# Minibinder variants against a PqqD family protein

The target was a PqqD family protein from the FCB group.

Target sequence: MKPKSNLRLRKIGRQYMIVNTRQENVDLSDVFTLNETAAGLWQQMIQGTTAPEELADWLCEIYEVDRETALQDVKKQLAQWKAYGLID

Starting binder sequence: RSILEELRDFVKELRKGKKNGEPAHVLFVYFIYYLKQVFDDVKKYPFSKYTKRELKKILLKVTDNLIKLVKSEKNKRILRENKEKIKAMQ

Folding the sequences together gives this model.
Amino acid sequence: MKPKSNLRLRKIGRQYMIVNTRQENVDLSDVFTLNETAAGLWQQMIQGTTAPEELADWLCEIYEVDRETALQDVKKQLAQWKAYGLID
Amino acid sequence: RSILEELRDFVKELRKGKKNGEPAHVLFVYFIYYLKQVFDDVKKYPFSKYTKRELKKILLKVTDNLIKLVKSEKNKRILRENKEKIKAMQ
Repeated sequence: MKPKSNLRLRKIGRQYMIVNTRQENVDLSDVFTLNETAAGLWQQMIQGTTAPEELADWLCEIYEVDRETALQDVKKQLAQWKAYGLID
Repeated sequence: RSILEELRDFVKELRKGKKNGEPAHVLFVYFIYYLKQVFDDVKKYPFSKYTKRELKKILLKVTDNLIKLVKSEKNKRILRENKEKIKAMQ
């Protein structure tokens, strides 16, 4: 499970967004925005950390959250990204 | 950090992206989303007349450059519409 290679994460001003680099006829409604936590998870996955348990460990290092809550949040986020076609 | 310093950094990042081969439609998306944030900030905060004038100058220049760069007539129209919004910014 990994981010699709044509997608680019960028911080633009205060927002993180995922942009499809191969879609010349951009529909602005298809741009996905991420909060800071979700952007951090995406960056970890880009770097090769894709196991939900490892992503949850990373969340616990950065935020004051218990591991079970972090794991459930990670699984929810991954399911949403998979449903939107952003990860394989 | 001031809004002008942030805008100058954003313009540097756009130029770097163009130099590194970033497609024009991607630079367009970055600019449109940044511009929306600038419009929101100008409505929300009391910036000086000088700051607004400098914002307009830089934003109009980027807009004109992107109009030349993008291929899509739809994207050119969006940029022209936003150009008028920048001019009307108070």

All structures and effects described here were computed by prediction rather than measured.

## 1. Y33F and S72H

The predicted interaction between the target and the Y33F/S72H variant benefited greatly. On binder helix 2, Phe33 still lay against target Met17 and Val31 but lacked tyrosine's hydrogen bond to the target's Leu28 backbone. In a binder loop, His72 rested on target Glu24 and Asn25, where serine had only grazed Asn25, and neighbouring Lys71 gained a salt bridge to target Glu24. This comparison could not separate the changes, and both entered the parent sequence, the best design so far.

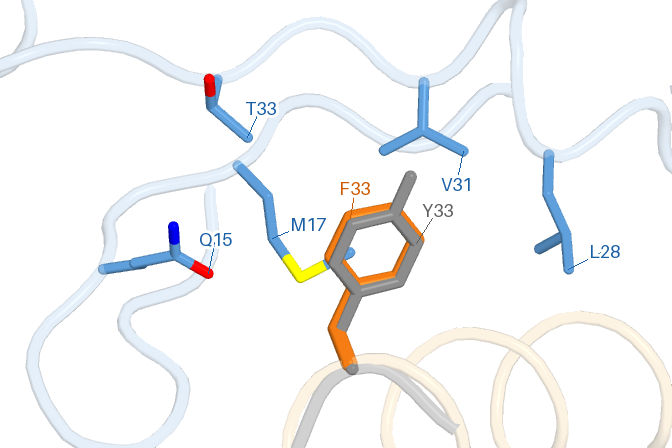
Y33F is shown with the old side chain gray, the new one orange, and target residues including Met17, Leu28 and Val31 blue. Each close-up shows one of several predicted models, with close polar atoms joined by dashes; some don't hold up in repeat predictions, and the text doesn't count them.

## 2. I32P and I78Y

With I32P and I78Y under evaluation, the result was predicted to bind far more loosely than the parent sequence. Both isoleucines, on binder helices 2 and 4, had touched target Leu28. The variant could not be placed reliably, so its contacts were unknown. Proline may have disrupted the helix, or tyrosine may have been too bulky.

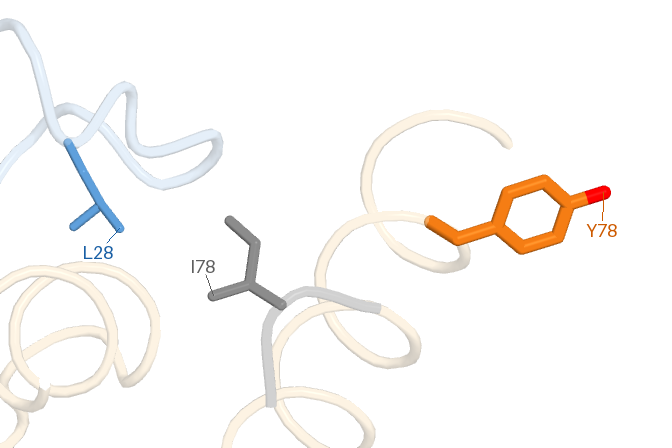
I78Y is shown near target Leu28, with the variant overlaid on the parent's pose.

## 3. N75Q

N75Q was flagged for a possible gain in predicted affinity. On binder helix 4, both amides hydrogen-bonded to the backbone of target Glu24. The longer side chain may have adjusted the fit nearby, since binder His25 gained contacts with target Asn20 and Thr21, and binder Lys74 traded a backbone hydrogen bond for a salt bridge to target Asp27. The change was carried forward.

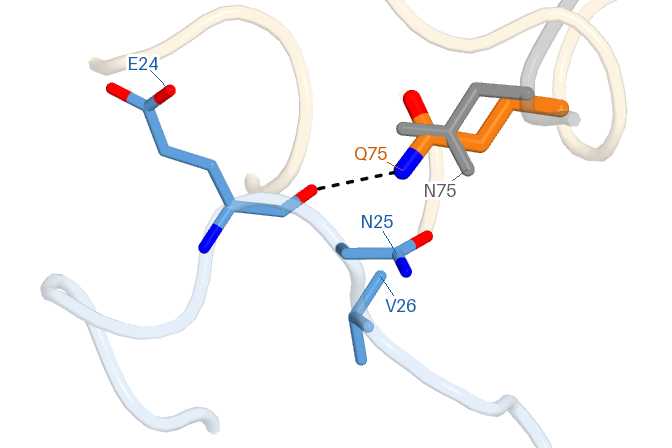
N75Q is shown beside target Glu24, Asn25 and Val26.

## 4. V29L and Q37D

The modelled interaction with the V29L/Q37D variant suffered badly. On binder helix 2, Leu29 retained target Val26 and Val31 and added Met17. Binder Gln37 had hydrogen-bonded to target Gln15 and the backbone of Ile12 and Arg14, whereas Asp37 hardly reached the surface. Aspartate is shorter and lacks an amide donor, a plausible cause, although leucine may have contributed.

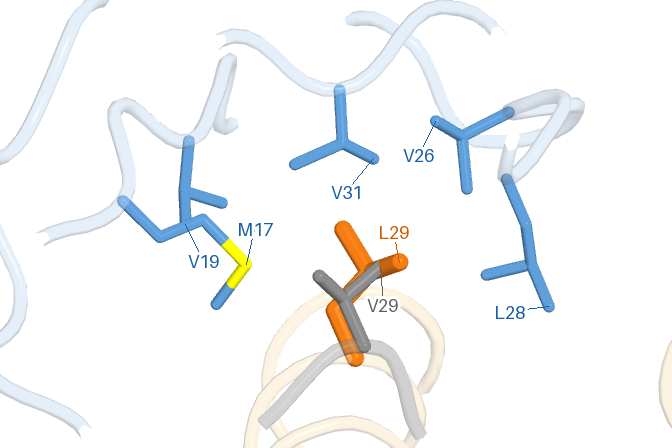
V29L is shown among target Met17, Val26 and Val31.

## 5. H25D

Evaluating H25D gave a much looser predicted binder than the parent sequence. His25, on binder helix 2, had nestled along target Thr21, Gln23, Glu24 and Val26, hydrogen-bonding to the backbone at Asn20 and Gln23. Aspartate kept only target Val26 and bonded to the Asn25 backbone instead. A small anion probably could not replace a ring spanning this loop.

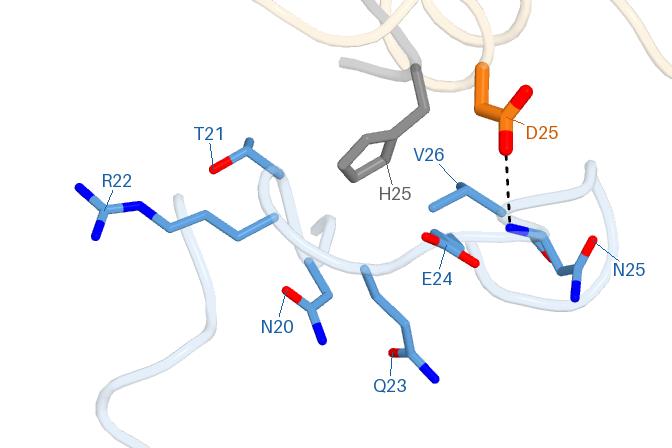
H25D is shown along target residues Asn20 to Val26.

## 6. V29F

The prediction for V29F flagged a possible large affinity loss. Binder Phe29 added target Val19 and Leu28 to valine's partners, Val26 and Val31. However, binder His25 and Phe28 both lost target Val26, and Phe28 also lost target Leu28. The ring seemed to crowd out its neighbours.

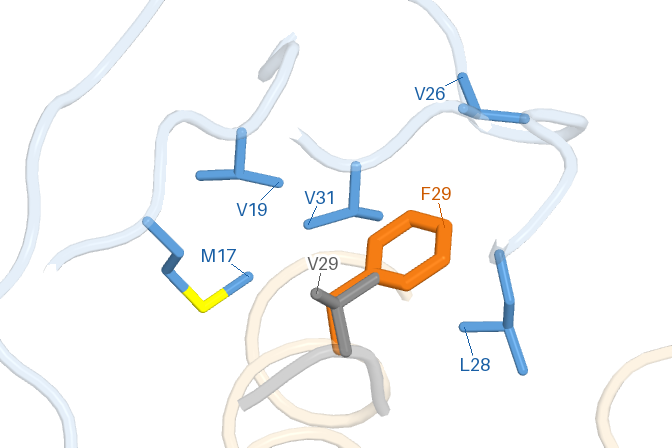
V29F is shown among target Val19, Val26, Leu28 and Val31.

## 7. H72S

The computed interaction between the target and the H72S variant suffered greatly. Histidine had covered target Glu24 and Asn25, while serine merely brushed Asn25, and binder His25 lost part of its hold on the same region. This reversal isolated binder position 72, suggesting that its ring helped seat the target loop.

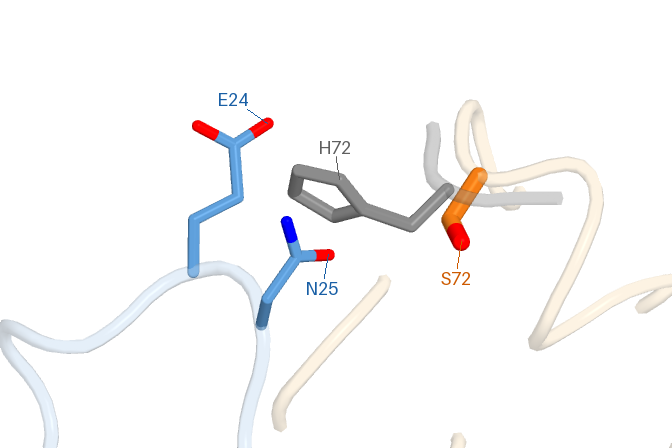
H72S is shown beside target Glu24 and Asn25.

## 8. V26M

The change under evaluation was V26M, and the binder was expected to hold far more loosely than the parent sequence. On binder helix 2, valine had fitted against target Val19 and Thr21; methionine kept only Val19. Adjacent binder His25 lost target Asn20 and Thr21, so the longer chain probably disturbed a snug site.

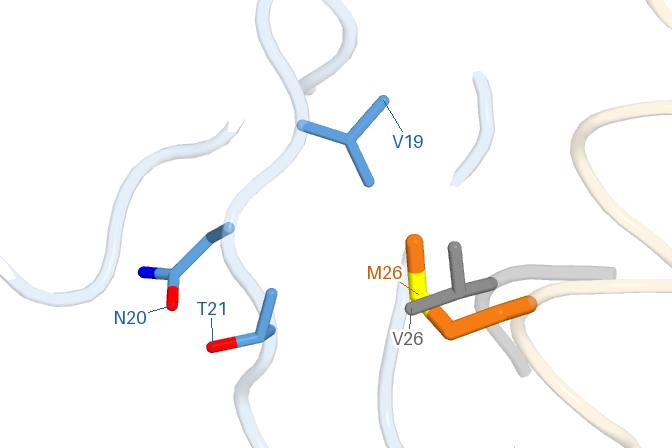
V26M is shown with target Val19, Asn20 and Thr21.

## 9. E13D and Y34V

E13D with Y34V drew a flag for a possible steep fall in predicted affinity. On binder helix 1, glutamate's salt bridge to target Arg10 dwindled to a marginal contact. On helix 2, Val34 kept target Ile12 but lost Gly13. Both side chains were shorter, and either loss of reach could have mattered.

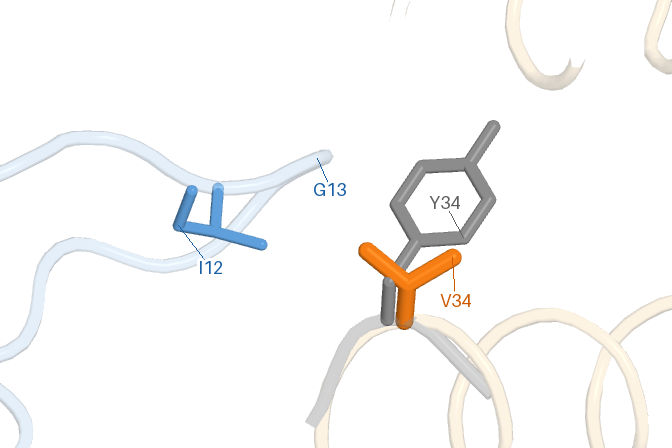
Y34V is shown beside target Ile12 and Gly13.

## 10. E22Y and Q75K

The predicted interaction with the E22Y/Q75K variant suffered heavily. Binder loop position 22 exchanged its salt bridge to target Arg8 for a hydrogen bond. Binder Lys75 left the target's Glu24 backbone for Asn25, Val26 and a salt bridge to Asp27, while binder His25 shifted along that loop. The new contacts apparently did not repay those lost.

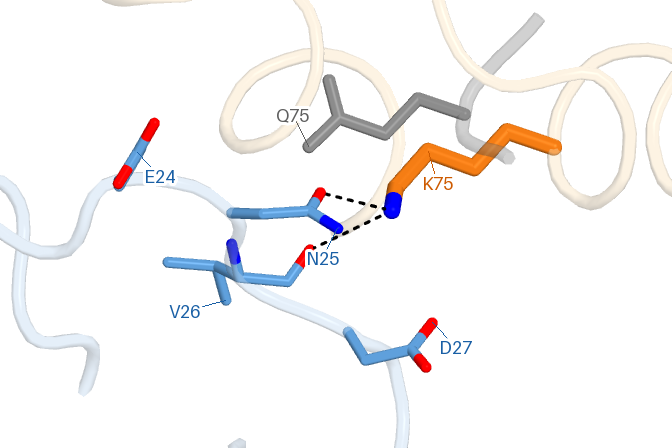
Q75K is shown with target residues Glu24 to Asp27.

## 11. F33Y and H72S

F33Y and H72S were evaluated together, giving a far looser modelled binder than the parent sequence. Binder Tyr33 regained its hydrogen bond to the target's Leu28 backbone but lost target Thr33. Binder Ser72 made no lasting contact in place of histidine's. Because H72S alone had been very costly, the tyrosine's effect remained unresolved.

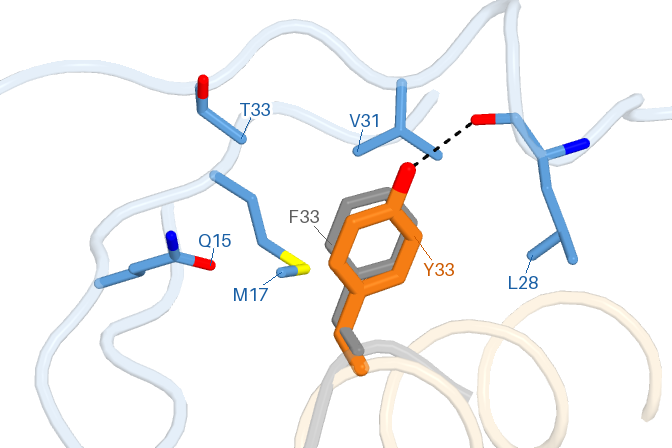
F33Y is shown among target Met17, Leu28, Val31 and Thr33.

## 12. E6K and K36R

The flag on E6K with K36R was a possible gain in computed affinity. Position 6, on binder helix 1, had no persistent target contact before or after. On helix 2, Arg36 just reached target Leu28, unlike lysine, and Gln37 gained packing against target Arg14. These small differences did not clearly explain the gain. Both changes joined the parent sequence.

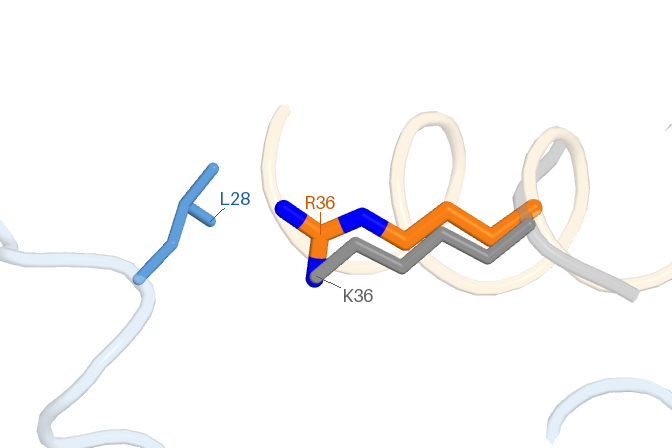
K36R is shown near target Leu28.

## 13. F28L and F33V

The modelled interaction with the F28L/F33V variant suffered severely. On binder helix 2, Phe28 had covered target Val26 and Leu28, but leucine only skimmed the former. Binder Val33 kept target Met17 and added Ile12 while losing Val31 and Thr33. Together, the smaller side chains probably left this largely hydrophobic patch underfilled.

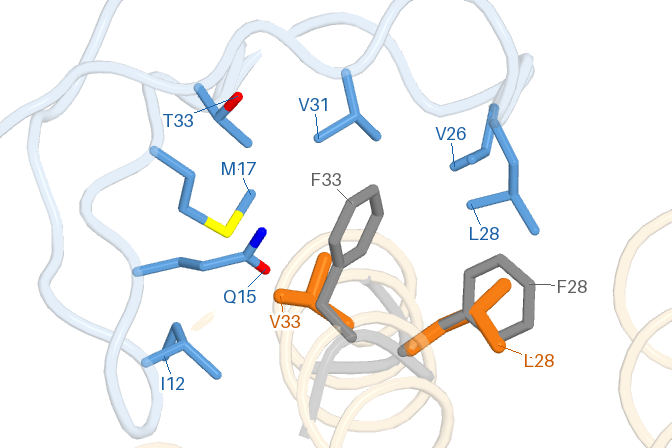
F28L and F33V are shown with target Met17, Val26, Leu28 and Val31.

## 14. F10I

On evaluation, F10I was predicted to bind about as tightly as the parent sequence, which was retained. On binder helix 1, phenylalanine had leaned on target Ile12, whereas isoleucine only grazed Ile12 and Gly13. That contact may have been dispensable, or offset by new packing from binder Val29, Tyr30 and Phe33.

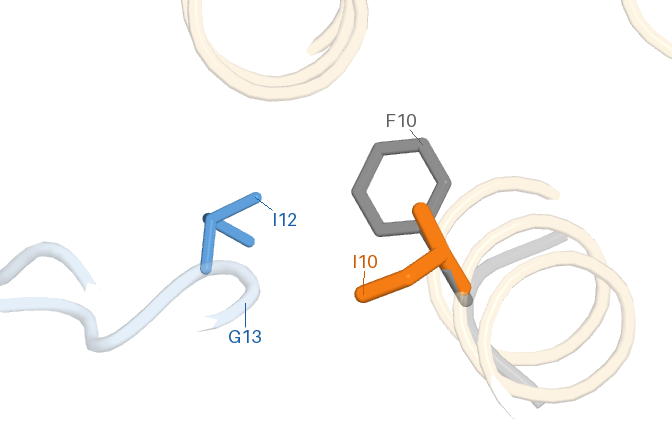
F10I is shown beside target Ile12 and Gly13.

## 15. F33N

F33N was flagged for a possible large loss of predicted affinity. Asparagine kept target Met17 but gave up Val31 and Thr33, and binder Gln37 lost its hydrogen bond to target Gln15. A small polar amide seemed poorly suited to the surface that the ring had covered.

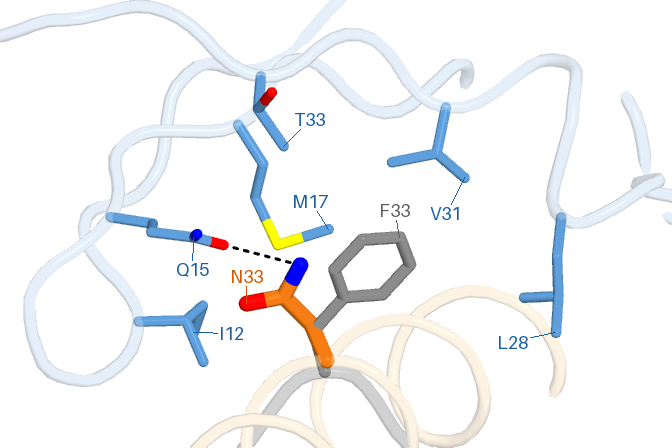
F33N is shown among target Gln15, Met17, Val31 and Thr33.

## 16. H72S and Q75F

The computed interaction with the H72S/Q75F variant suffered. Binder position 72 again lost target Glu24 and Asn25. Binder Phe75, whose side chain could not hydrogen-bond to the target's Glu24 backbone, lay against target Val26 instead. H72S could have accounted for the decline, leaving phenylalanine's role uncertain.

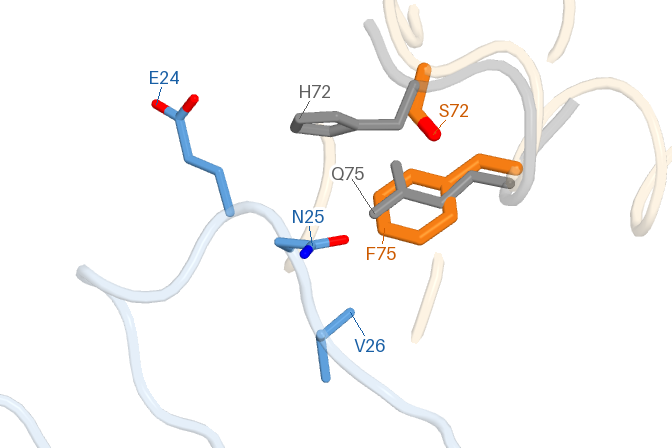
H72S and Q75F are shown with target Glu24, Asn25 and Val26.

## What the predictions favored

Variant 12 was the best overall. It carried E6K, Y33F, K36R, S72H and N75Q and was predicted to bind far better than the start.

Final sequence: RSILEKLRDFVKELRKGKKNGEPAHVLFVYFIFYLRQVFDDVKKYPFSKYTKRELKKILLKVTDNLIKLVKHEKQKRILRENKEKIKAMQ

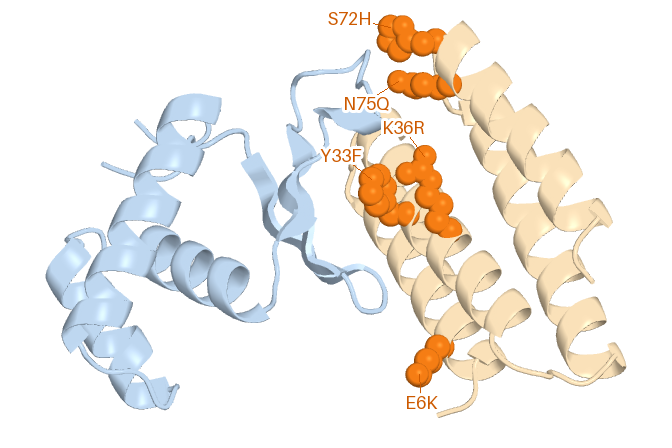
The final complex is shown with the target pale blue, the binder pale orange and side chains differing from the start as orange spheres.

The predictions favored an interface carried by binder helix 2, with aromatic rings at positions 28 and 33 covering target Met17, Val26, Leu28 and Val31, and compact valines at binder positions 26 and 29. The target stretch from Asn20 to Val26 was best served by binder His25, His72 and Gln75, each supported by a single-change comparison.

Evidence from paired changes was less certain, but favored keeping binder Gln37 for backbone hydrogen bonds, Glu22 opposite target Arg8, Ile32 and Ile78 against target Leu28, and the reach of binder Glu13 and Tyr34. The predictions argued against extra bulk at binder positions 26 and 29, small polar replacements for the rings at 25, 33 and 72, and probably proline within helix 2.